# A nanobody against a bacterial HEAT repeat domain-containing protein

The starting design is a nanobody (VHH) that sits across a helix and neighbouring strands of its target, a bacterial HEAT repeat domain-containing protein.

Target: MKTTLSAALICLFLSTPAMSRPLDPAPLDASQFNLGLVGFAGEISPAERHLEAMLRRPEANAVLLSVIDDPRRSPVAKLYALCGLKRMGSGGYEAALVKLRGFEGQVSVMLGDQMFQEDIREAADRIENLECSEGG

Starting design: QVQLVESGGGMVQPGGSLRLSCAASGFTISDYSMSWVRRAPGKGPEWVSYISKRSSQMLYADSVKGRFTISRDNAKNTLYLQMNSLKPEDTALYYCARGFFSLRMRKYWGQGTQVTVSS

The two are predicted to dock like this:
Amino acid sequence: MKTTLSAALICLFLSTPAMSRPLDPAPLDASQFNLGLVGFAGEISPAERHLEAMLRRPEANAVLLSVIDDPRRSPVAKLYALCGLKRMGSGGYEAALVKLRGFEGQVSVMLGDQMFQEDIREAADRIENLECSEGG
Amino acid sequence: QVQLVESGGGMVQPGGSLRLSCAASGFTISDYSMSWVRRAPGKGPEWVSYISKRSSQMLYADSVKGRFTISRDNAKNTLYLQMNSLKPEDTALYYCARGFFSLRMRKYWGQGTQVTVSS
Repeated sequence: MKTTLSAALICLFLSTPAMSRPLDPAPLDASQFNLGLVGFAGEISPAERHLEAMLRRPEANAVLLSVIDDPRRSPVAKLYALCGLKRMGSGGYEAALVKLRGFEGQVSVMLGDQMFQEDIREAADRIENLECSEGG
Repeated sequence: QVQLVESGGGMVQPGGSLRLSCAASGFTISDYSMSWVRRAPGKGPEWVSYISKRSSQMLYADSVKGRFTISRDNAKNTLYLQMNSLKPEDTALYYCARGFFSLRMRKYWGQGTQVTVSS
């Protein structure tokens, strides 16, 4: 394999199409953890929509597991990641659930048009009971 | 088969009280968070109250906070809503729901019990 600087630059321009863009979990760091249709308008949150897009990528499992273990990711992102792991049937889901049940603190959630604080462990329990998507 | 049956509704004067019950069958209520939802005449569903799976957190819509109390009795597999200081705007069909409020999860709602608050 040739490793000259000129070949590397040419390969970079020709061999890095948009399809190689890294799967970015940053949009999961939303201000609120909302699942399903919120409000009477019935819209899925941008973070849940991003999660749905991530789940169509083959690298989703590894990226979502990394979110669970990354101390720089918010509790909201970790809850969305847990939801994604459950939806895909990940072998890492149960360990991730246990980790989130060990967290202290609260996340913001929307009920109707009102915002509340929910215990992270209670939010994780909702995911276990299939409340992380429309379910059907 | 999951089933929720609400009861305890009725006609009451403003300032009165009612206690709604929701008998669950086909599942164990202690495994789930639970909600109360209401639908006033001519309006869409409105979330009223929520109790977490562990009963460690209870949440209320601003319109009922301080007047309504959600509770459950896991041994009886039953959810309750104590409604005090009732107002005419509380008039609605009240539904028990399994889980966090979601318009798409209507299949886990009961048939409802009517509460009418009028002079």

All structures and outcomes here are computed predictions, untested by experiment. Numbering is sequential along each chain rather than by an antibody scheme.

The binder's CDR2 meets the acidic helix: Ser52 and Ser56 hydrogen-bond to target Glu122, and Arg54 forms a salt bridge with target Asp125. Binder Trp47, Leu59 and Phe100 cover a hydrophobic patch on the strands, made of target Val109, Leu111 and Phe116. Each variant adds binder substitutions to the template, the best design so far.

## Arg54Gly and Arg104Met

This variant is expected to bind far less tightly than the template. Glycine cannot supply the salt bridge to target Asp125, while methionine replaces an arginine resting against target Leu37. No reliable pose emerges, and the two effects cannot be separated.

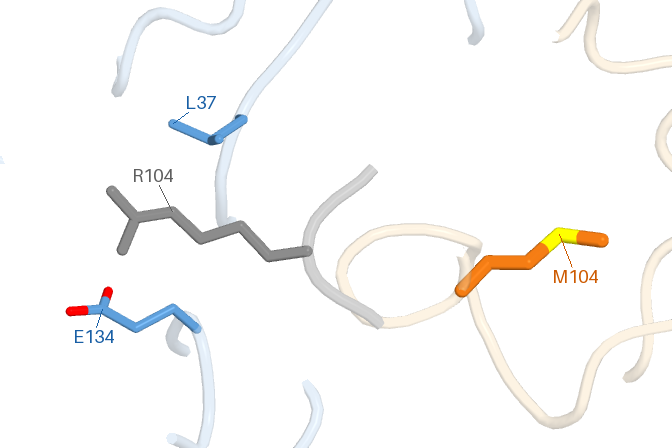
Arg104Met is overlaid on the earlier pose near target Leu37 and Glu134, with the old side chain gray, the new orange and the target blue. Dashes in these pictures mark polar contacts in a single prediction; only those that persist from model to model count as bonds in the text.

## Arg54Ser and Ser56Thr

With these substitutions, the modelled complex is much less stable, and its geometry is uncertain. Serine lacks the charge and reach to pair with target Asp125. Threonine keeps a hydroxyl but adds a methyl beside target Glu122.

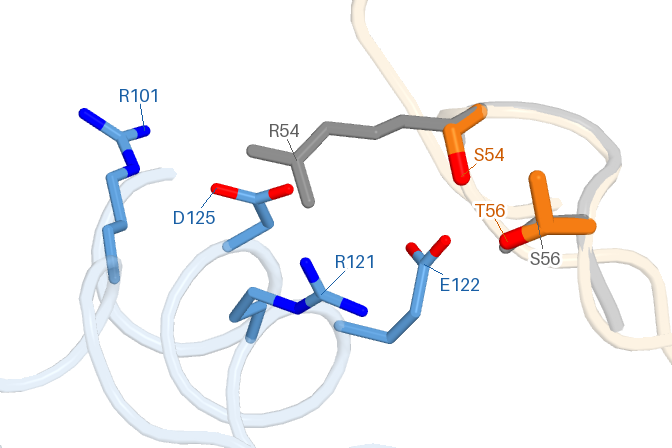
Arg54Ser and Ser56Thr are overlaid on the earlier pose near target Glu122 and Asp125.

## Arg54Tyr and Leu59Ile

With this pair in place, the binder appears to fall far short of the template. Tyrosine offers bulk without positive charge, and isoleucine reshapes the side chain that lay against target Phe116. The binder cannot be placed confidently, but losing the salt bridge is a plausible cause.

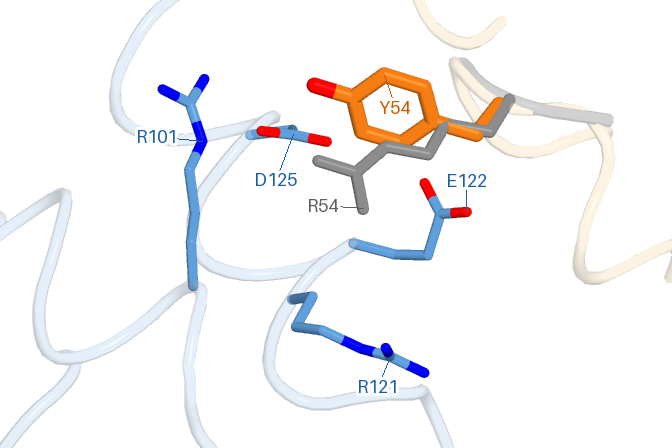
Arg54Tyr is overlaid on the earlier pose near target Arg121, Glu122 and Asp125.

## Ser56Thr and Gln57Ile

This variant is predicted to bind less tightly than the template. Binder Gln57 hydrogen-bonds to the backbone of target Gln117 and Asp119, which an isoleucine side chain cannot do. That may explain the decline, though the pose is unsettled and threonine may contribute.

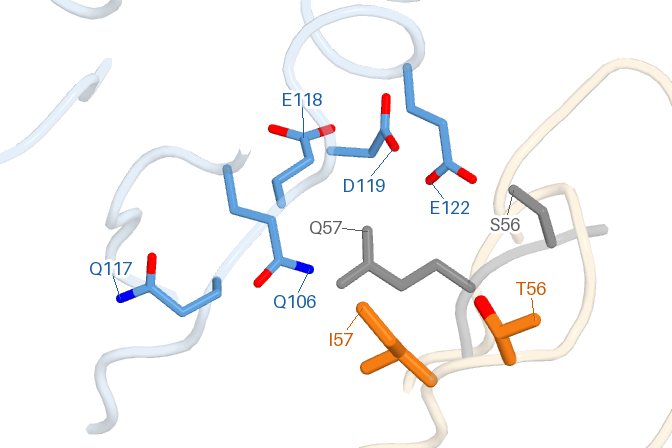
Gln57Ile and Ser56Thr are shown with target Gln117, Asp119 and Glu122.

## Ser56His and Gln57Leu

If the binder acquires this pair, the computed complex becomes far less stable. Both the hydroxyl serving target Glu122 and the amide serving the target backbone disappear. Their joint loss is a likely cost, although no dependable pose confirms it.

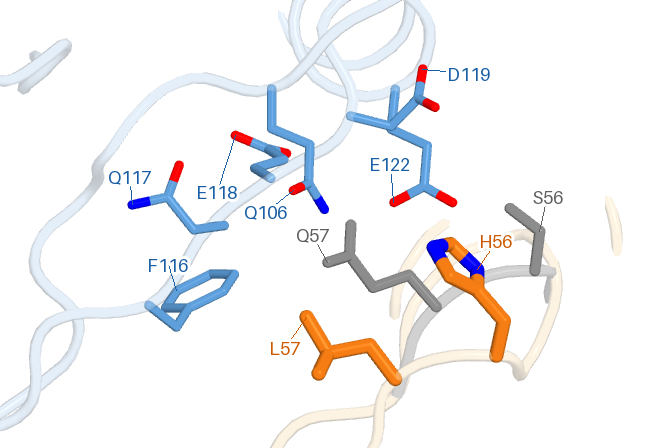
Gln57Leu and Ser56His are shown with target Gln117, Asp119 and Glu122.

## Lys53Tyr and Met105His

Carrying these substitutions, the binder appears to underperform the template badly. Lys53 lies against target Asp125 and pairs with Glu128, whereas Met105 only grazes target Glu134. The lost charge is therefore the likelier cause, but the variant has no clear placement.

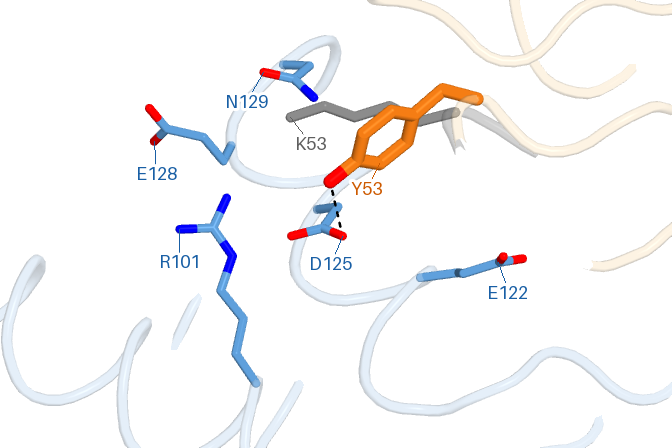
Lys53Tyr is shown with target Asp125 and Glu128.

## Asp31Ser and Phe100Leu

This variant is expected to bind about as well as the template and is not carried forward. Both positions keep their backbone hydrogen bonds, to target Asn129 and Glu131 respectively. Leucine loses target Val109 but still contacts Leu111 and Arg126, suggesting that an aromatic ring is optional here.

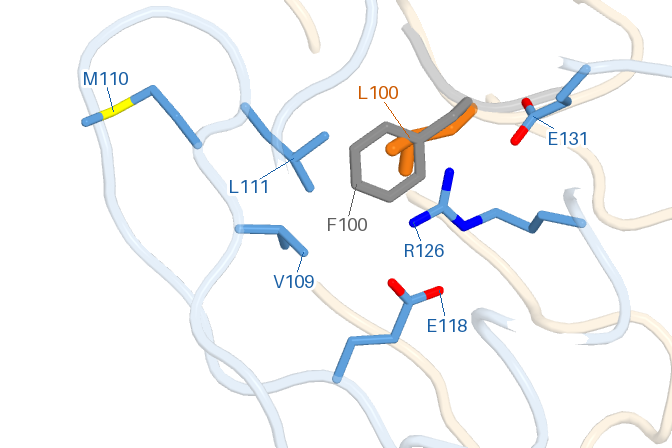
Phe100Leu is shown with target Val109, Leu111, Arg126 and Glu131.

## Arg54Phe and Ser102Ala

With this pair, the predicted complex is far less stable and lacks a trustworthy pose. Ser102 merely brushes target Leu37, so suspicion falls on phenylalanine, whose uncharged ring cannot form a salt bridge with target Asp125.

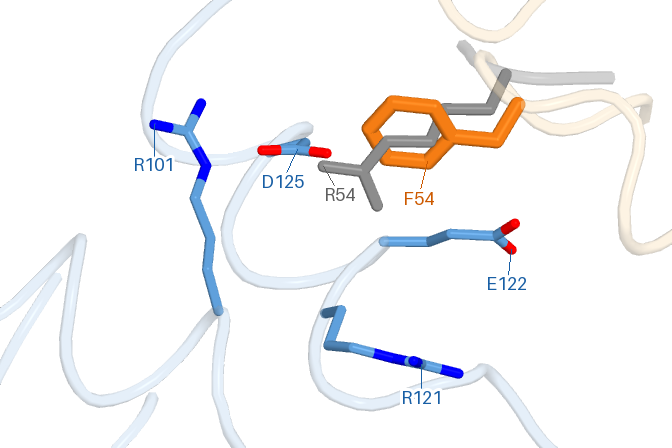
Arg54Phe is shown with target Arg121, Glu122 and Asp125.

## Ser56Arg and Leu59Trp

With these in place, the binder is predicted to outbind the template, and it becomes the new template. Where leucine touched only target Phe116, the broad tryptophan ring also reaches Val109, Leu111 and Glu118. Binder Tyr60 and Asp62 gain hydrogen bonds to target Gln114, while binder Tyr50 loses its bond to target Glu118.

Arg56 gives up the bond to target Glu122 and sits near the like charge of target Arg121. The wider packing probably outweighs that cost.

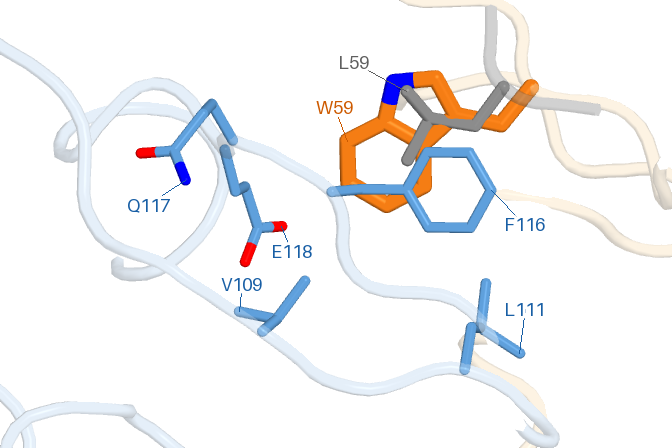
Leu59Trp is shown with target Val109, Leu111, Phe116 and Glu118.

## Trp59Leu and Met105Asn

This variant is expected to bind less tightly than the template. Leucine retains target Leu111 and Phe116 but misses Val109 and Glu118. Binder Arg54 also stops packing against target Glu122, although binder Arg104 gains target Ile44 and a salt bridge to Glu48. Position 105 makes no lasting contact either way, which points to the lost ring.

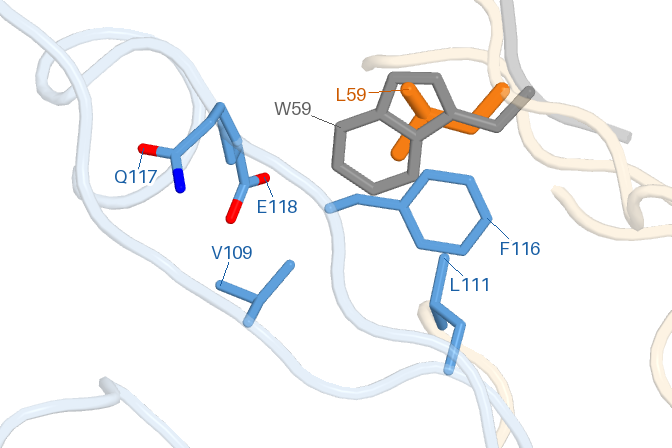
Trp59Leu is shown with target Val109, Leu111, Phe116 and Glu118.

## Ser52Asp and Trp59Arg

Given these substitutions, the modelled complex is much less stable, with no reliable arrangement. Aspartate would put negative charge beside target Glu122, and arginine would bring charge onto the hydrophobic patch. Either mismatch could be responsible.

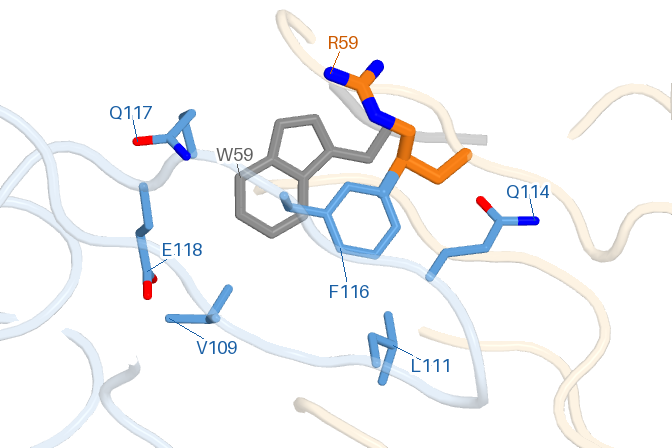
Trp59Arg is shown with target Val109, Leu111 and Phe116.

## Ser52Thr and Arg56Ser

With this pair, the binder is predicted to outbind the template, and both substitutions join Trp59. Thr52 keeps the hydrogen bond and packing with target Glu122. Restored Ser56 regains its bond to that glutamate and removes a positive charge near target Arg121, while binder Gln57 gains packing against target Asp119. The reversion offers the clearer explanation, though threonine may also help.

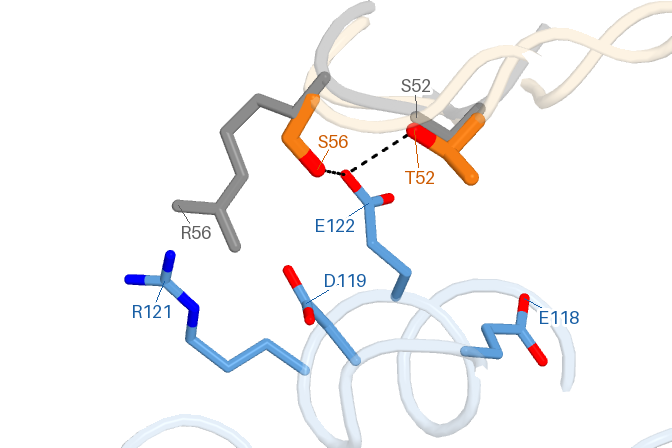
Ser52Thr and Arg56Ser are shown with target Asp119, Arg121 and Glu122.

## Arg54Ser and Trp59Leu

This variant is expected to bind far less tightly than the template. Ser54 hydrogen-bonds to target Glu122 but forfeits the Asp125 salt bridge, and leucine covers less of the strands. Binder Thr52, Asp62 and Phe100 also lose hydrogen bonds, suggesting that the wider interface loosens.

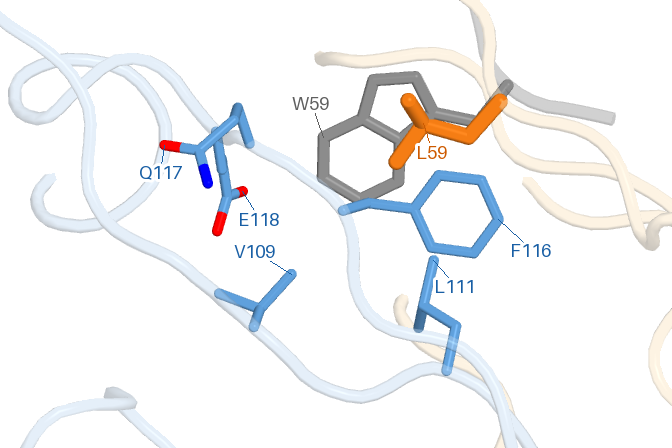
Trp59Leu is shown with target Val109, Leu111, Phe116 and Glu118.

## Ser33Gly and Leu103Lys

Once the binder acquires this pair, the computed complex is more stable, and the variant becomes the template. Ser33 by now only skims target Arg126 and Glu131, and neither Gly33 nor either residue at 103 contacts the target steadily.

Elsewhere, binder Tyr32 and Arg98 gain packing against target Leu130 and binder Ser56 bonds to target Asp119, while binder Phe100 loses its backbone bond to target Glu131. The loops may settle differently, but contacts at the substituted positions do not explain the gain.

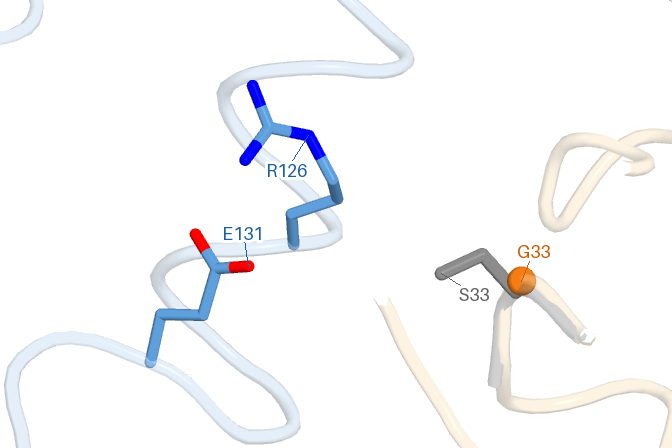
Ser33Gly is shown with target Arg126 and Glu131.

## Arg54Asn and Ser56Tyr

With these in place, the binder appears to trail the template by a wide margin. Asn54 hydrogen-bonds to target Glu122 but cannot replace the Asp125 salt bridge. Tyr56 loses serine's bonds to target Asp119 and Glu122 and finds no steady partner. Both losses probably matter.

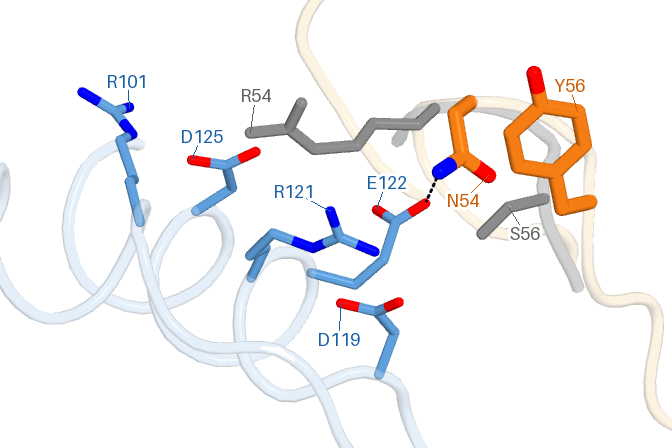
Arg54Asn and Ser56Tyr are shown with target Asp119, Glu122 and Asp125.

## The resulting design and what the target favors

The best design carries Ser33Gly, Ser52Thr, Leu59Trp and Leu103Lys. It is predicted to bind far better than the starting design, with a confidently modelled interface.

Final design: QVQLVESGGGMVQPGGSLRLSCAASGFTISDYGMSWVRRAPGKGPEWVSYITKRSSQMWYADSVKGRFTISRDNAKNTLYLQMNSLKPEDTALYYCARGFFSKRMRKYWGQGTQVTVSS

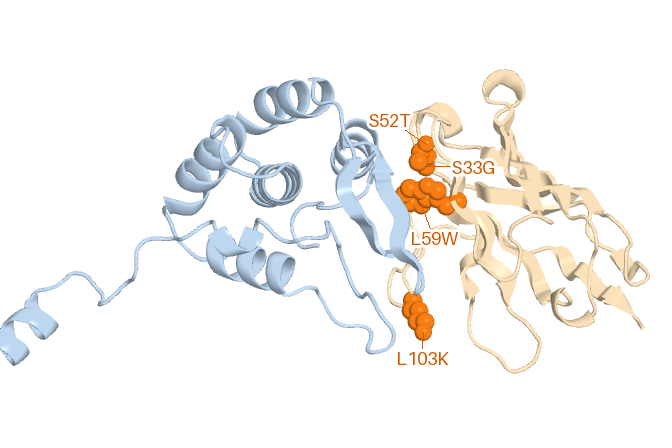
The whole final complex shows the target in pale blue, the binder in pale orange and side chains that differ from the start as orange spheres.

At the acidic helix, the predictions favor long, positive side chains at binder positions 53 and 54, pairing with target Asp125 despite nearby target arginines. Every variant replacing Arg54 fares far worse, though each carries a second substitution. Small hydroxyl residues at binder positions 52 and 56 suit target Glu122, and binder Gln57 suits the adjacent target backbone.

On the strands, they favor broad hydrophobic cover from binder Trp59, supported by Trp47 and by phenylalanine or leucine at 100. Gly33 and Lys103 are favored as a pair, for unclear reasons.

They argue against uncharged residues at binder positions 53 and 54, an acid at 52, bulky residues at 56, aliphatic residues at 57, and smaller or charged replacements for Trp59.